# Editing a minibinder against a Thalassotalea Hpt domain

The target was an Hpt domain-containing protein from Thalassotalea, possibly just one domain of it. The site was a mostly helical surface with a mix of hydrophobic, polar and charged side chains.

Target sequence: MANKPLIDETLLSGYIESLGKNIVEQMFGLYKEQSVIYINEIAATLPDGSQQDWHERCHKFKGAASSVGLLQMHAYMVEIEHSQAPSDEKQAFVKEMLALNEASIETFKKWLDTH

Starting minibinder, 63 residues: MKRYTEEEALDIVRKKLKPSFKDDEEFEEKYRKAERIIRFLFKNGYDDGADFILEFIKSLFQQ

The predicted pose of the binder on its target:
């Protein structure tokens, strides 16, 4: 995981070639807003411990991350979306999601600014 | 949890957005752009991201 790049540069280059940089910038802008909403929805599942709610919300965020080429974020969500861990451990997963999402967004922005 | 096939996503875009345009040529230009996005993403195996992709297409047409 630590050796995997944060972003899929081949995918993003393909997006720019096929769709144009302005479209990719708009998609990234929406991802920044929506990713926070999705993570908050995942966190909101934890008080009652519903496994189905956890899985469904994680799966939705996983899909968004893969759509914009966030390789580490996607791999992490694959790892935890079916977790049956107790709510306190899942709270730690959400904290890790937030940190990884922030790092992924920063890397994406820097890459986009130089390409 | 709703998952969409590529064809379902394309159908949603056409049906929801075409009535907003009086100019068929303008609609078809924007639809071709949306189609390229959807087909490219589904070709790369991102059908699990359909909710995000459709939200993005909707945001494009609000501009």
């Amino acid at each position: 995981m630590a050796n995997k790049p944060l972003i899929d540069e081949t995918l993003l280059s393909g997006y720019i070639e096929s769709l144009g940089k302005n479209i990719v910038e708009q998609m990234f802008g929406l991802y920044k807003e929506q990713s926070v909403i999705y993570i908050n929805e995942i966190a909101a599942t934890l008080p009652d411990g519903s496994q189905q709610d956890w899985h469904e919300r994680c799966h939705k965020f996983k899909g968004a991350a893969s759509s914009v080429g966030l390789l580490q974020m996607h791999a992490y969500m694959v790892e935890i979306e079916h977790s049956q861990a107790p709510s306190d451990e899942k709270q730690a997963f959400v904290k890790e999601m937030l940190a990884l999402n922030e790092a992924s967004i920063e890397t994406f922005k820097k890459w986009l600014d130089t390409h | 949890m709703k998952r969409y096939t590529e064809e379902e996503a394309l159908d949603i875009v056409r049906k929801k957005l075409k009535p907003s345009f009086k100019d068929d040529e303008e609609f078809e230009e924007k639809y071709r752009k949306a189609e390229r996005i959807i087909r490219f993403l589904f070709k790369n195996g991102y059908d699990d991201g359909a909710d995000f992709i459709l939200e993005f297409i909707k945001s494009l047409f609000q501009q």

Nothing was measured in a lab; all structures and binding effects here were model predictions. A script chose each trial's edits and applied them to the best design so far, called the template.

## Trial 1

Binder leucine 41 went to proline, aspartate 48 to glutamate, phenylalanine 52 to valine and phenylalanine 56 to glutamate. Leu41 had touched target Tyr15, and Asp48 target His59. Phe52 had rested against target Leu30, Tyr31, Gln34, Ala64 and Val68, and Phe56 against target Ile23, Gln26, Met27 and Leu30.

The variant underperformed the template in predicted binding and could not be placed reliably. Proline may have disturbed the binder's second helix, while the phenylalanine replacements probably sacrificed hydrophobic contact.

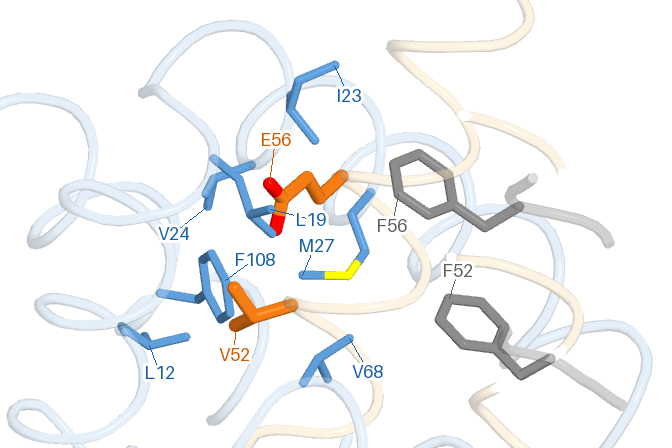
Phenylalanine 52 to valine and phenylalanine 56 to glutamate, overlaid on the earlier pose, with old side chains gray, new ones orange and target residues, including Leu19, Ile23, Met27 and Val68, blue. Here and below, any dashes link polar atoms that lie close in one sampled model; a bond that most other predictions lack is treated as absent in the text.

## Trial 2

Binder aspartate 48, beside target His59, went to histidine, and phenylalanine 56, on the target's Ile23 to Leu30 stretch, to isoleucine.

Carrying both, the binder was predicted to attach less firmly. No trustworthy pose emerged, so contacts could not explain the loss.

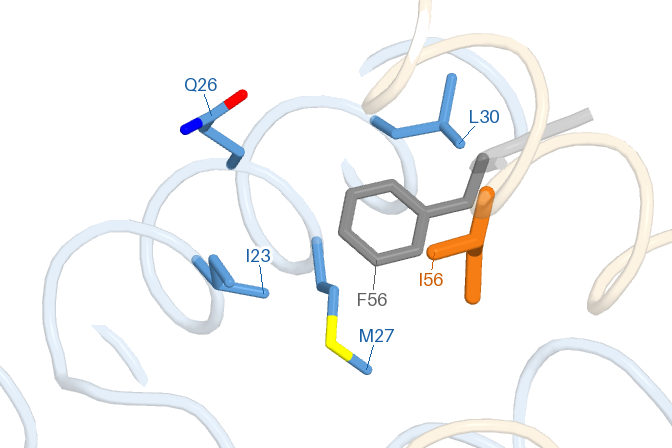
Phenylalanine 56 to isoleucine, with target Ile23, Gln26, Met27 and Leu30.

## Trial 3

Binder arginine 3 went to aspartate and glutamate 55 to lysine. They had only grazed target His59 and Leu30, respectively.

Predicted binding improved, and this became the template. Asp3 remained marginal, while Lys55 met target Gln34, despite the like charge of target Lys60 nearby. Binder Asp48 gained a salt bridge to target Lys62, and binder Asp51 touched target Lys60 and hydrogen-bonded to target Tyr38. These polar contacts may have supplied the gain.

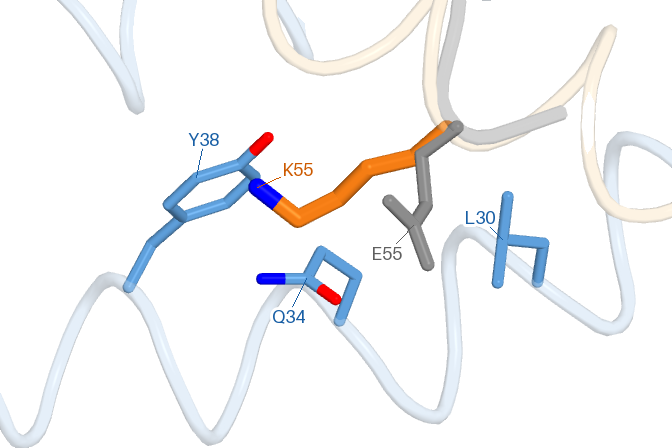
Glutamate 55 to lysine, with target Leu30, Gln34 and Tyr38.

## Trial 4

Binder phenylalanine 40, which lay against target Gly14 and Tyr15 from the second helix, went to leucine.

The variant outperformed the template in computed binding and replaced it. Leu40 touched target Tyr15, Ser18 and Leu19, although binder Tyr46 and Leu60 lost contacts. A smaller, branched hydrophobe probably fitted this helical surface better than a rigid ring.

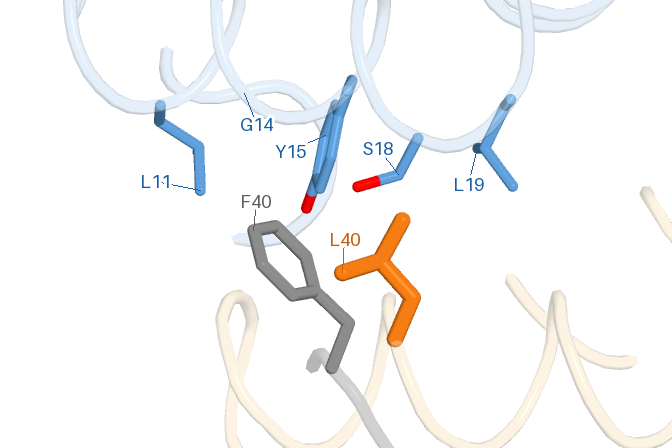
Phenylalanine 40 to leucine, with target Gly14, Tyr15, Ser18 and Leu19.

## Trial 5

Binder leucine 40 went to histidine, leucine 41 to alanine, lysine 55 to aspartate and leucine 60 to isoleucine. The first two had covered target Tyr15 and its surroundings, Lys55 target Gln34, and Leu60 target Gln26.

This binder was expected to attach far less firmly. His40 hydrogen-bonded to the backbone of target Leu11 and Tyr15, but the other new residues hardly reached the target, and binder Asp51 lost its hydrogen bond. The new bonds apparently could not repay the lost packing.

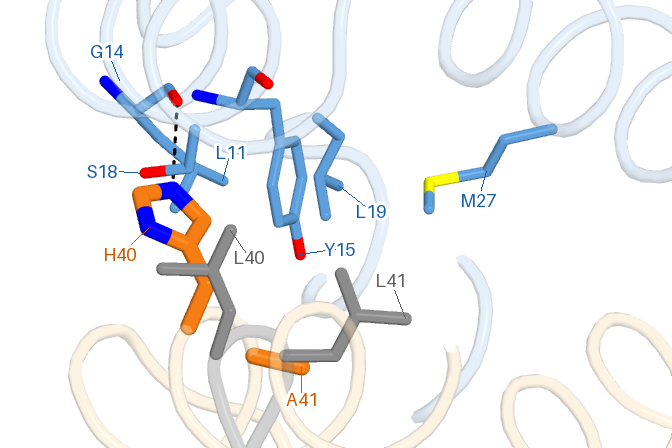
Leucine 40 to histidine and leucine 41 to alanine, with target Leu11, Tyr15, Leu19 and Met27.

## Trial 6

Binder aspartate 48 went to threonine and aspartate 51 to asparagine. Asp48 had sat loosely near target Lys62 and Gly63, while Asp51 had engaged target Tyr38 and Lys60.

Modelled binding persisted about unchanged, so the template stayed. Thr48 only brushed target Gly63, and Asn51 kept target Lys60 but lost the Tyr38 bond. New hydrogen bonds from binder Tyr46 to target Asp8 and Ser66 may have compensated.

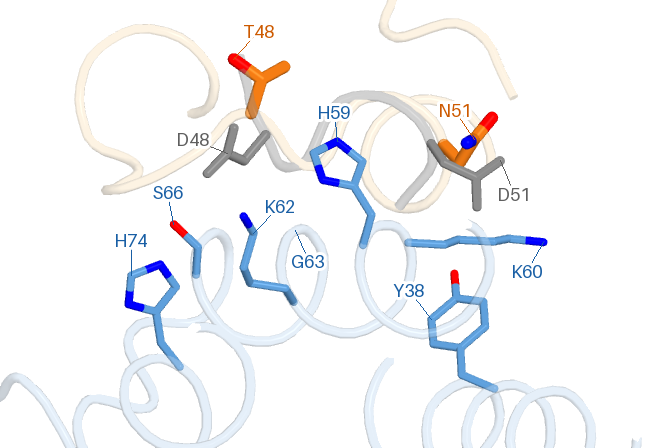
Aspartate 48 to threonine and aspartate 51 to asparagine, with target Tyr38, Lys60, Lys62 and Gly63.

## Trial 7

Binder phenylalanine 52 went to leucine and serine 59 to methionine. Phe52 had nestled among target Met27, Leu30, Tyr31, Gln34, Ala64 and Val68, while Ser59 skimmed target Leu30.

The variant fell far short of the template in predicted binding. Met59 reached target Gln26, but Leu52 missed target Met27 and Val68, suggesting that it underfilled the pocket.

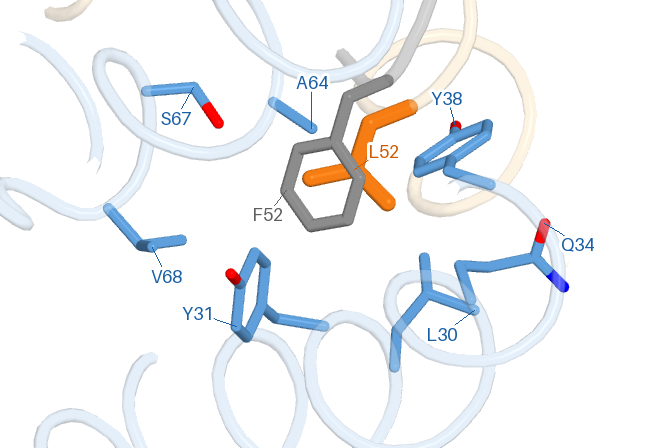
Phenylalanine 52 to leucine, with target Leu30, Tyr31, Gln34, Ala64 and Val68.

## Trial 8

Binder tyrosine 4, a loop residue with no lasting target contact, went to proline.

With proline, the binder was predicted to attach more firmly, and it became the template. Pro4 made no lasting contact either. Elsewhere, binder Asn44 gained a hydrogen bond to the target's Ser66 backbone, Leu60 met target Ile23, and Met1 left target His59. Proline may have stiffened the binder's N-terminus, an indirect effect the contacts could not establish.

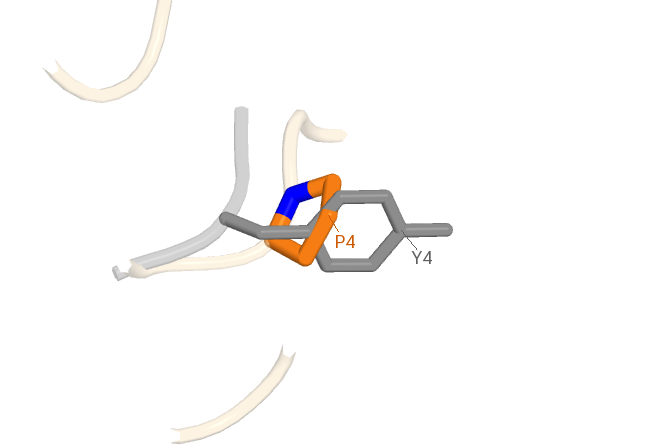
Tyrosine 4 to proline, with no target residue near enough to draw.

## Trial 9

Binder tyrosine 31, outside the interface, went to phenylalanine, and leucine 40, against target Tyr15 and Leu19, went back to phenylalanine.

Computed binding deteriorated sharply. Phe31 stayed off the target, and Phe40 touched target Gly14, Tyr15 and Ser18. Binder Tyr46 gained contacts, but Asn44 lost its hydrogen bond. Given trial 4, the ring at position 40 was the likelier cause.

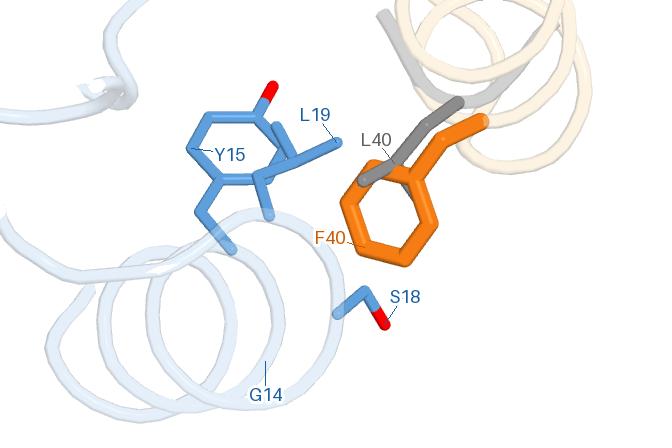
Leucine 40 to phenylalanine, with target Gly14, Tyr15, Ser18 and Leu19.

## Trial 10

Binder asparagine 44 went to serine, glycine 49 to glutamine, phenylalanine 52 to alanine and phenylalanine 56 to tryptophan. Asn44 had contacted target Leu11 and Ser66, Gly49 had lain near target Gly63, and both rings had covered target Met27 and Leu30.

The variant underperformed the template by a wide predicted margin and docked differently. Trp56 took over target Ala64 and Val68, Ala52 moved to target His59, and Gln49 hydrogen-bonded to target Ser66 and His74. Ser44 made little contact. Removing the Phe52 anchor plausibly drove the rearrangement, though no edit was isolated.

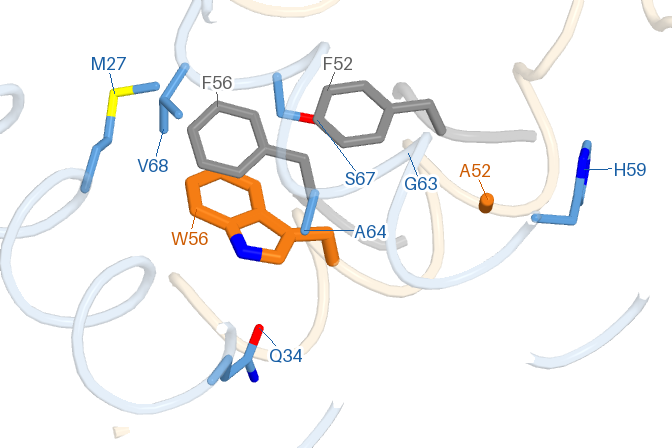
Phenylalanine 56 to tryptophan and phenylalanine 52 to alanine, with the old binder overlaid on the new pose near target Met27, His59, Ala64 and Val68.

## Trial 11

Binder leucine 41, against target Tyr15, went to tyrosine, and glycine 49, lightly touching target Gly63, Ala64 and Ser67, went to leucine.

Carrying these, the binder was expected to attach less firmly. Tyr41 turned to target Ser66 and Ser67, hydrogen-bonding to the former, while Leu49 found no steady partner. Binder Leu40, Asn44 and Asp48 each lost a contact, so the extra bulk may have unseated this region.

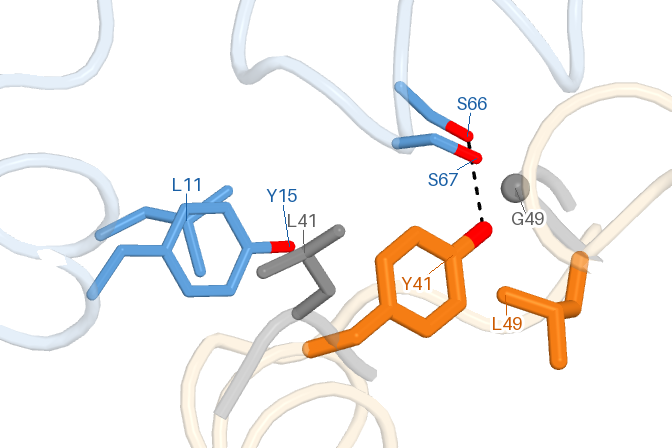
Leucine 41 to tyrosine and glycine 49 to leucine, with the old binder overlaid on the new pose near target Leu11, Tyr15, Ser66 and Ser67.

## Trial 12

Binder leucine 41, on target Tyr15, went to phenylalanine, and phenylalanine 52, in the pocket around target Tyr31 and Ala64, went to leucine.

Predicted binding deteriorated greatly. Phe41 traded target Tyr15 for Ser67, and Leu52 again missed target Met27 and Val68. The echo of trial 7 supported an underfilled pocket, although Leu52 was never tried alone.

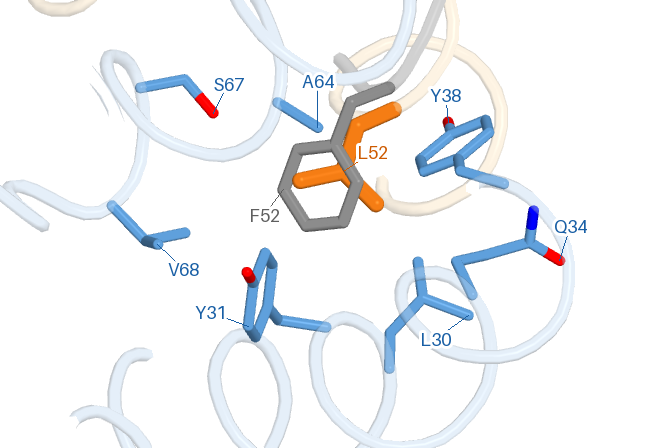
Phenylalanine 52 to leucine, with target Tyr31, Tyr38, Ala64 and Val68.

## Trial 13

Binder phenylalanine 56, against target Ile23, Gln26, Met27 and Leu30, went to tyrosine.

The variant underperformed the template in modelled binding. Tyr56 kept those neighbors and hydrogen-bonded to the target's Ile23 backbone, but the pose shifted, and binder Leu40, Leu41 and Asn44 lost contacts while Tyr46 gained some. Accommodating the hydroxyl probably cost more than its bond returned.

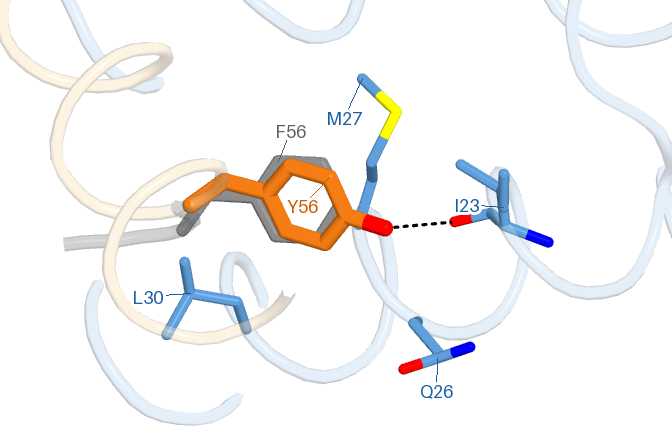
Phenylalanine 56 to tyrosine, with target Ile23, Gln26, Met27 and Leu30.

## Trial 14

Binder asparagine 44 went to arginine and serine 59 to lysine. Asn44 had touched target Leu11 and bonded to the Ser66 backbone, while Ser59 grazed target Leu30.

The binder was predicted to attach more firmly, and both edits were kept. Arg44 formed a salt bridge with target Asp8 and lay along target Thr10 and Leu11. Binder Tyr46 also bonded to Asp8, though Leu40 left target Leu19 and Leu41 swapped target Tyr15 for Ser67. With Lys59 still peripheral, the new charge pair seemed the likelier explanation.

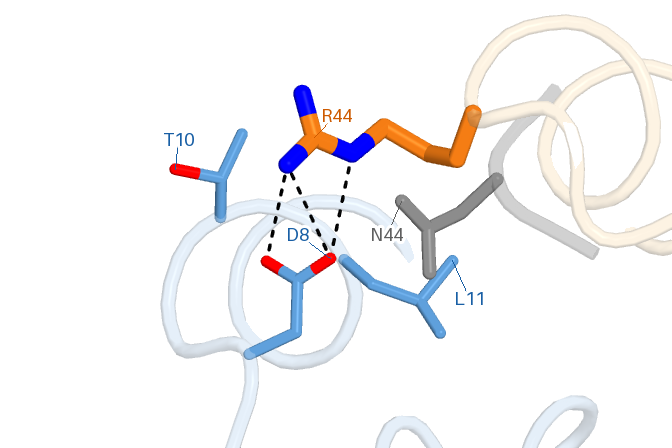
Asparagine 44 to arginine, with the old binder overlaid on the new pose near target Asp8, Thr10 and Leu11.

## Trial 15

Binder alanine 9, off the interface in the first helix, went to leucine, and leucine 60, just brushing target Ile23 and Gln26, went to isoleucine.

Computed binding stayed about the same, and the template stood. Leu9 made no steady contact, while Ile60 settled against target Gln26. Gains and losses elsewhere apparently cancelled.

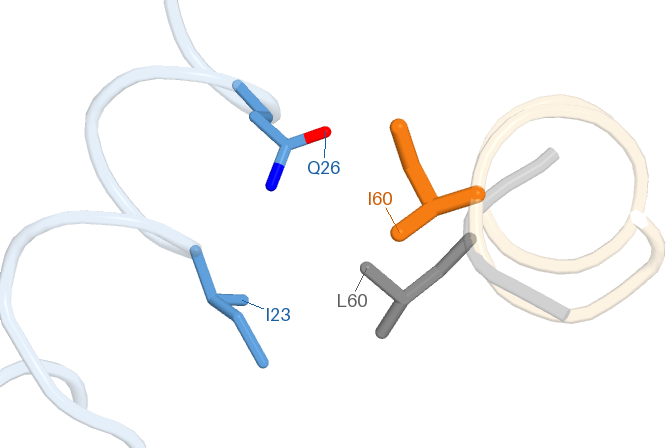
Leucine 60 to isoleucine, with target Ile23 and Gln26.

## Trial 16

Binder arginine 36, hydrogen-bonded to the target's Ser18 backbone, went to alanine, and lysine 55, against target Gln34, went to leucine.

The variant outperformed the template in predicted binding and took its place. Ala36 gave up the bond, while Leu55 touched target Leu30 as well as Gln34. Extending the hydrophobic face beside binder Phe52 may have outweighed that loss.

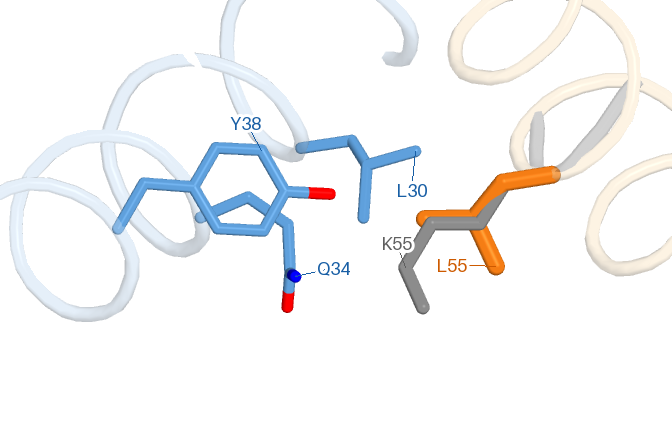
Lysine 55 to leucine, with target Leu30, Gln34 and Tyr38.

## Trial 17

Binder alanine 9 and glutamate 26 each went to leucine, and phenylalanine 56 and leucine 60 each to isoleucine. The first two had no steady target contact. Phe56 had spanned target Ile23, Gln26, Met27 and Leu30, with Leu60 at that patch's edge.

Carrying all four, the binder was predicted to attach more firmly, and they were kept. The new leucines stayed off the interface. Ile56 touched only target Met27, while Ile60 met target Gln26 and Met27. Binder Tyr46 moved from target Asp8 to His74, and the Gly49 backbone bonded to target Ser67.

Ile56 had been part of a loss in trial 2, and Leu9 with Ile60 had been neutral in trial 15, so context probably mattered. The isoleucines may have shared the patch, or binder Leu26 may have helped indirectly.

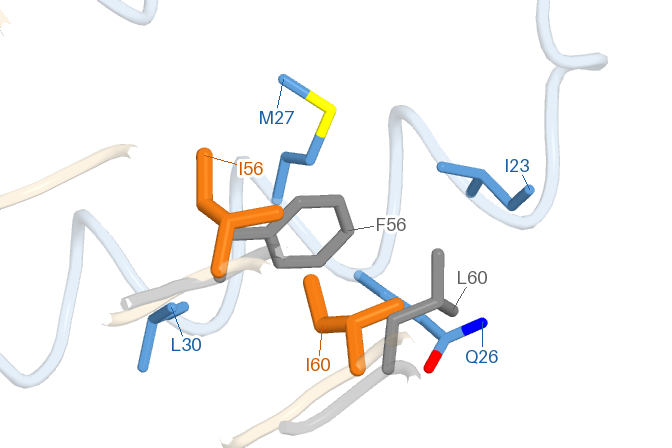
Phenylalanine 56 and leucine 60 to isoleucine, with target Ile23, Gln26, Met27 and Leu30.

## What the predictions favored

Trial 17 gave the best design, with a confidently modelled interface and far better predicted binding than the start. It carried the new residues Asp3, Pro4, Leu9, Leu26, Ala36, Leu40, Arg44, Leu55, Ile56, Lys59 and Ile60.

Final sequence: MKDPTEEELLDIVRKKLKPSFKDDELFEEKYRKAEAIIRLLFKRGYDDGADFILLIIKKIFQQ

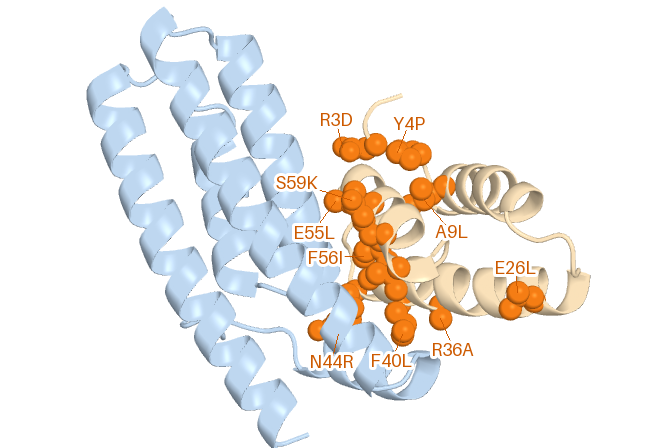
The final complex, with the target pale blue, the binder pale orange and side chains that differ from the start as orange spheres.

The predictions favored a hydrophobic face on the binder's third helix: Phe52 between target Tyr31 and Ala64, Leu55 on target Leu30, and nonpolar residues at 56 and 60 around target Met27. On the second helix, they favored leucine at 40 against target Tyr15, leucine at 41, and arginine at 44 facing target Asp8. In the binder's loops, proline at 4 helped, and the best design kept Gly49 and an Asp48 paired with target Lys62, though that aspartate appeared replaceable.

The predictions went against designs with a smaller residue at binder position 52, rings at 40 or 41, or bulk at 49, although most of that evidence came from combined edits. They also disfavored polar replacements on the hydrophobic face, such as His40 or Tyr56, even when these added hydrogen bonds.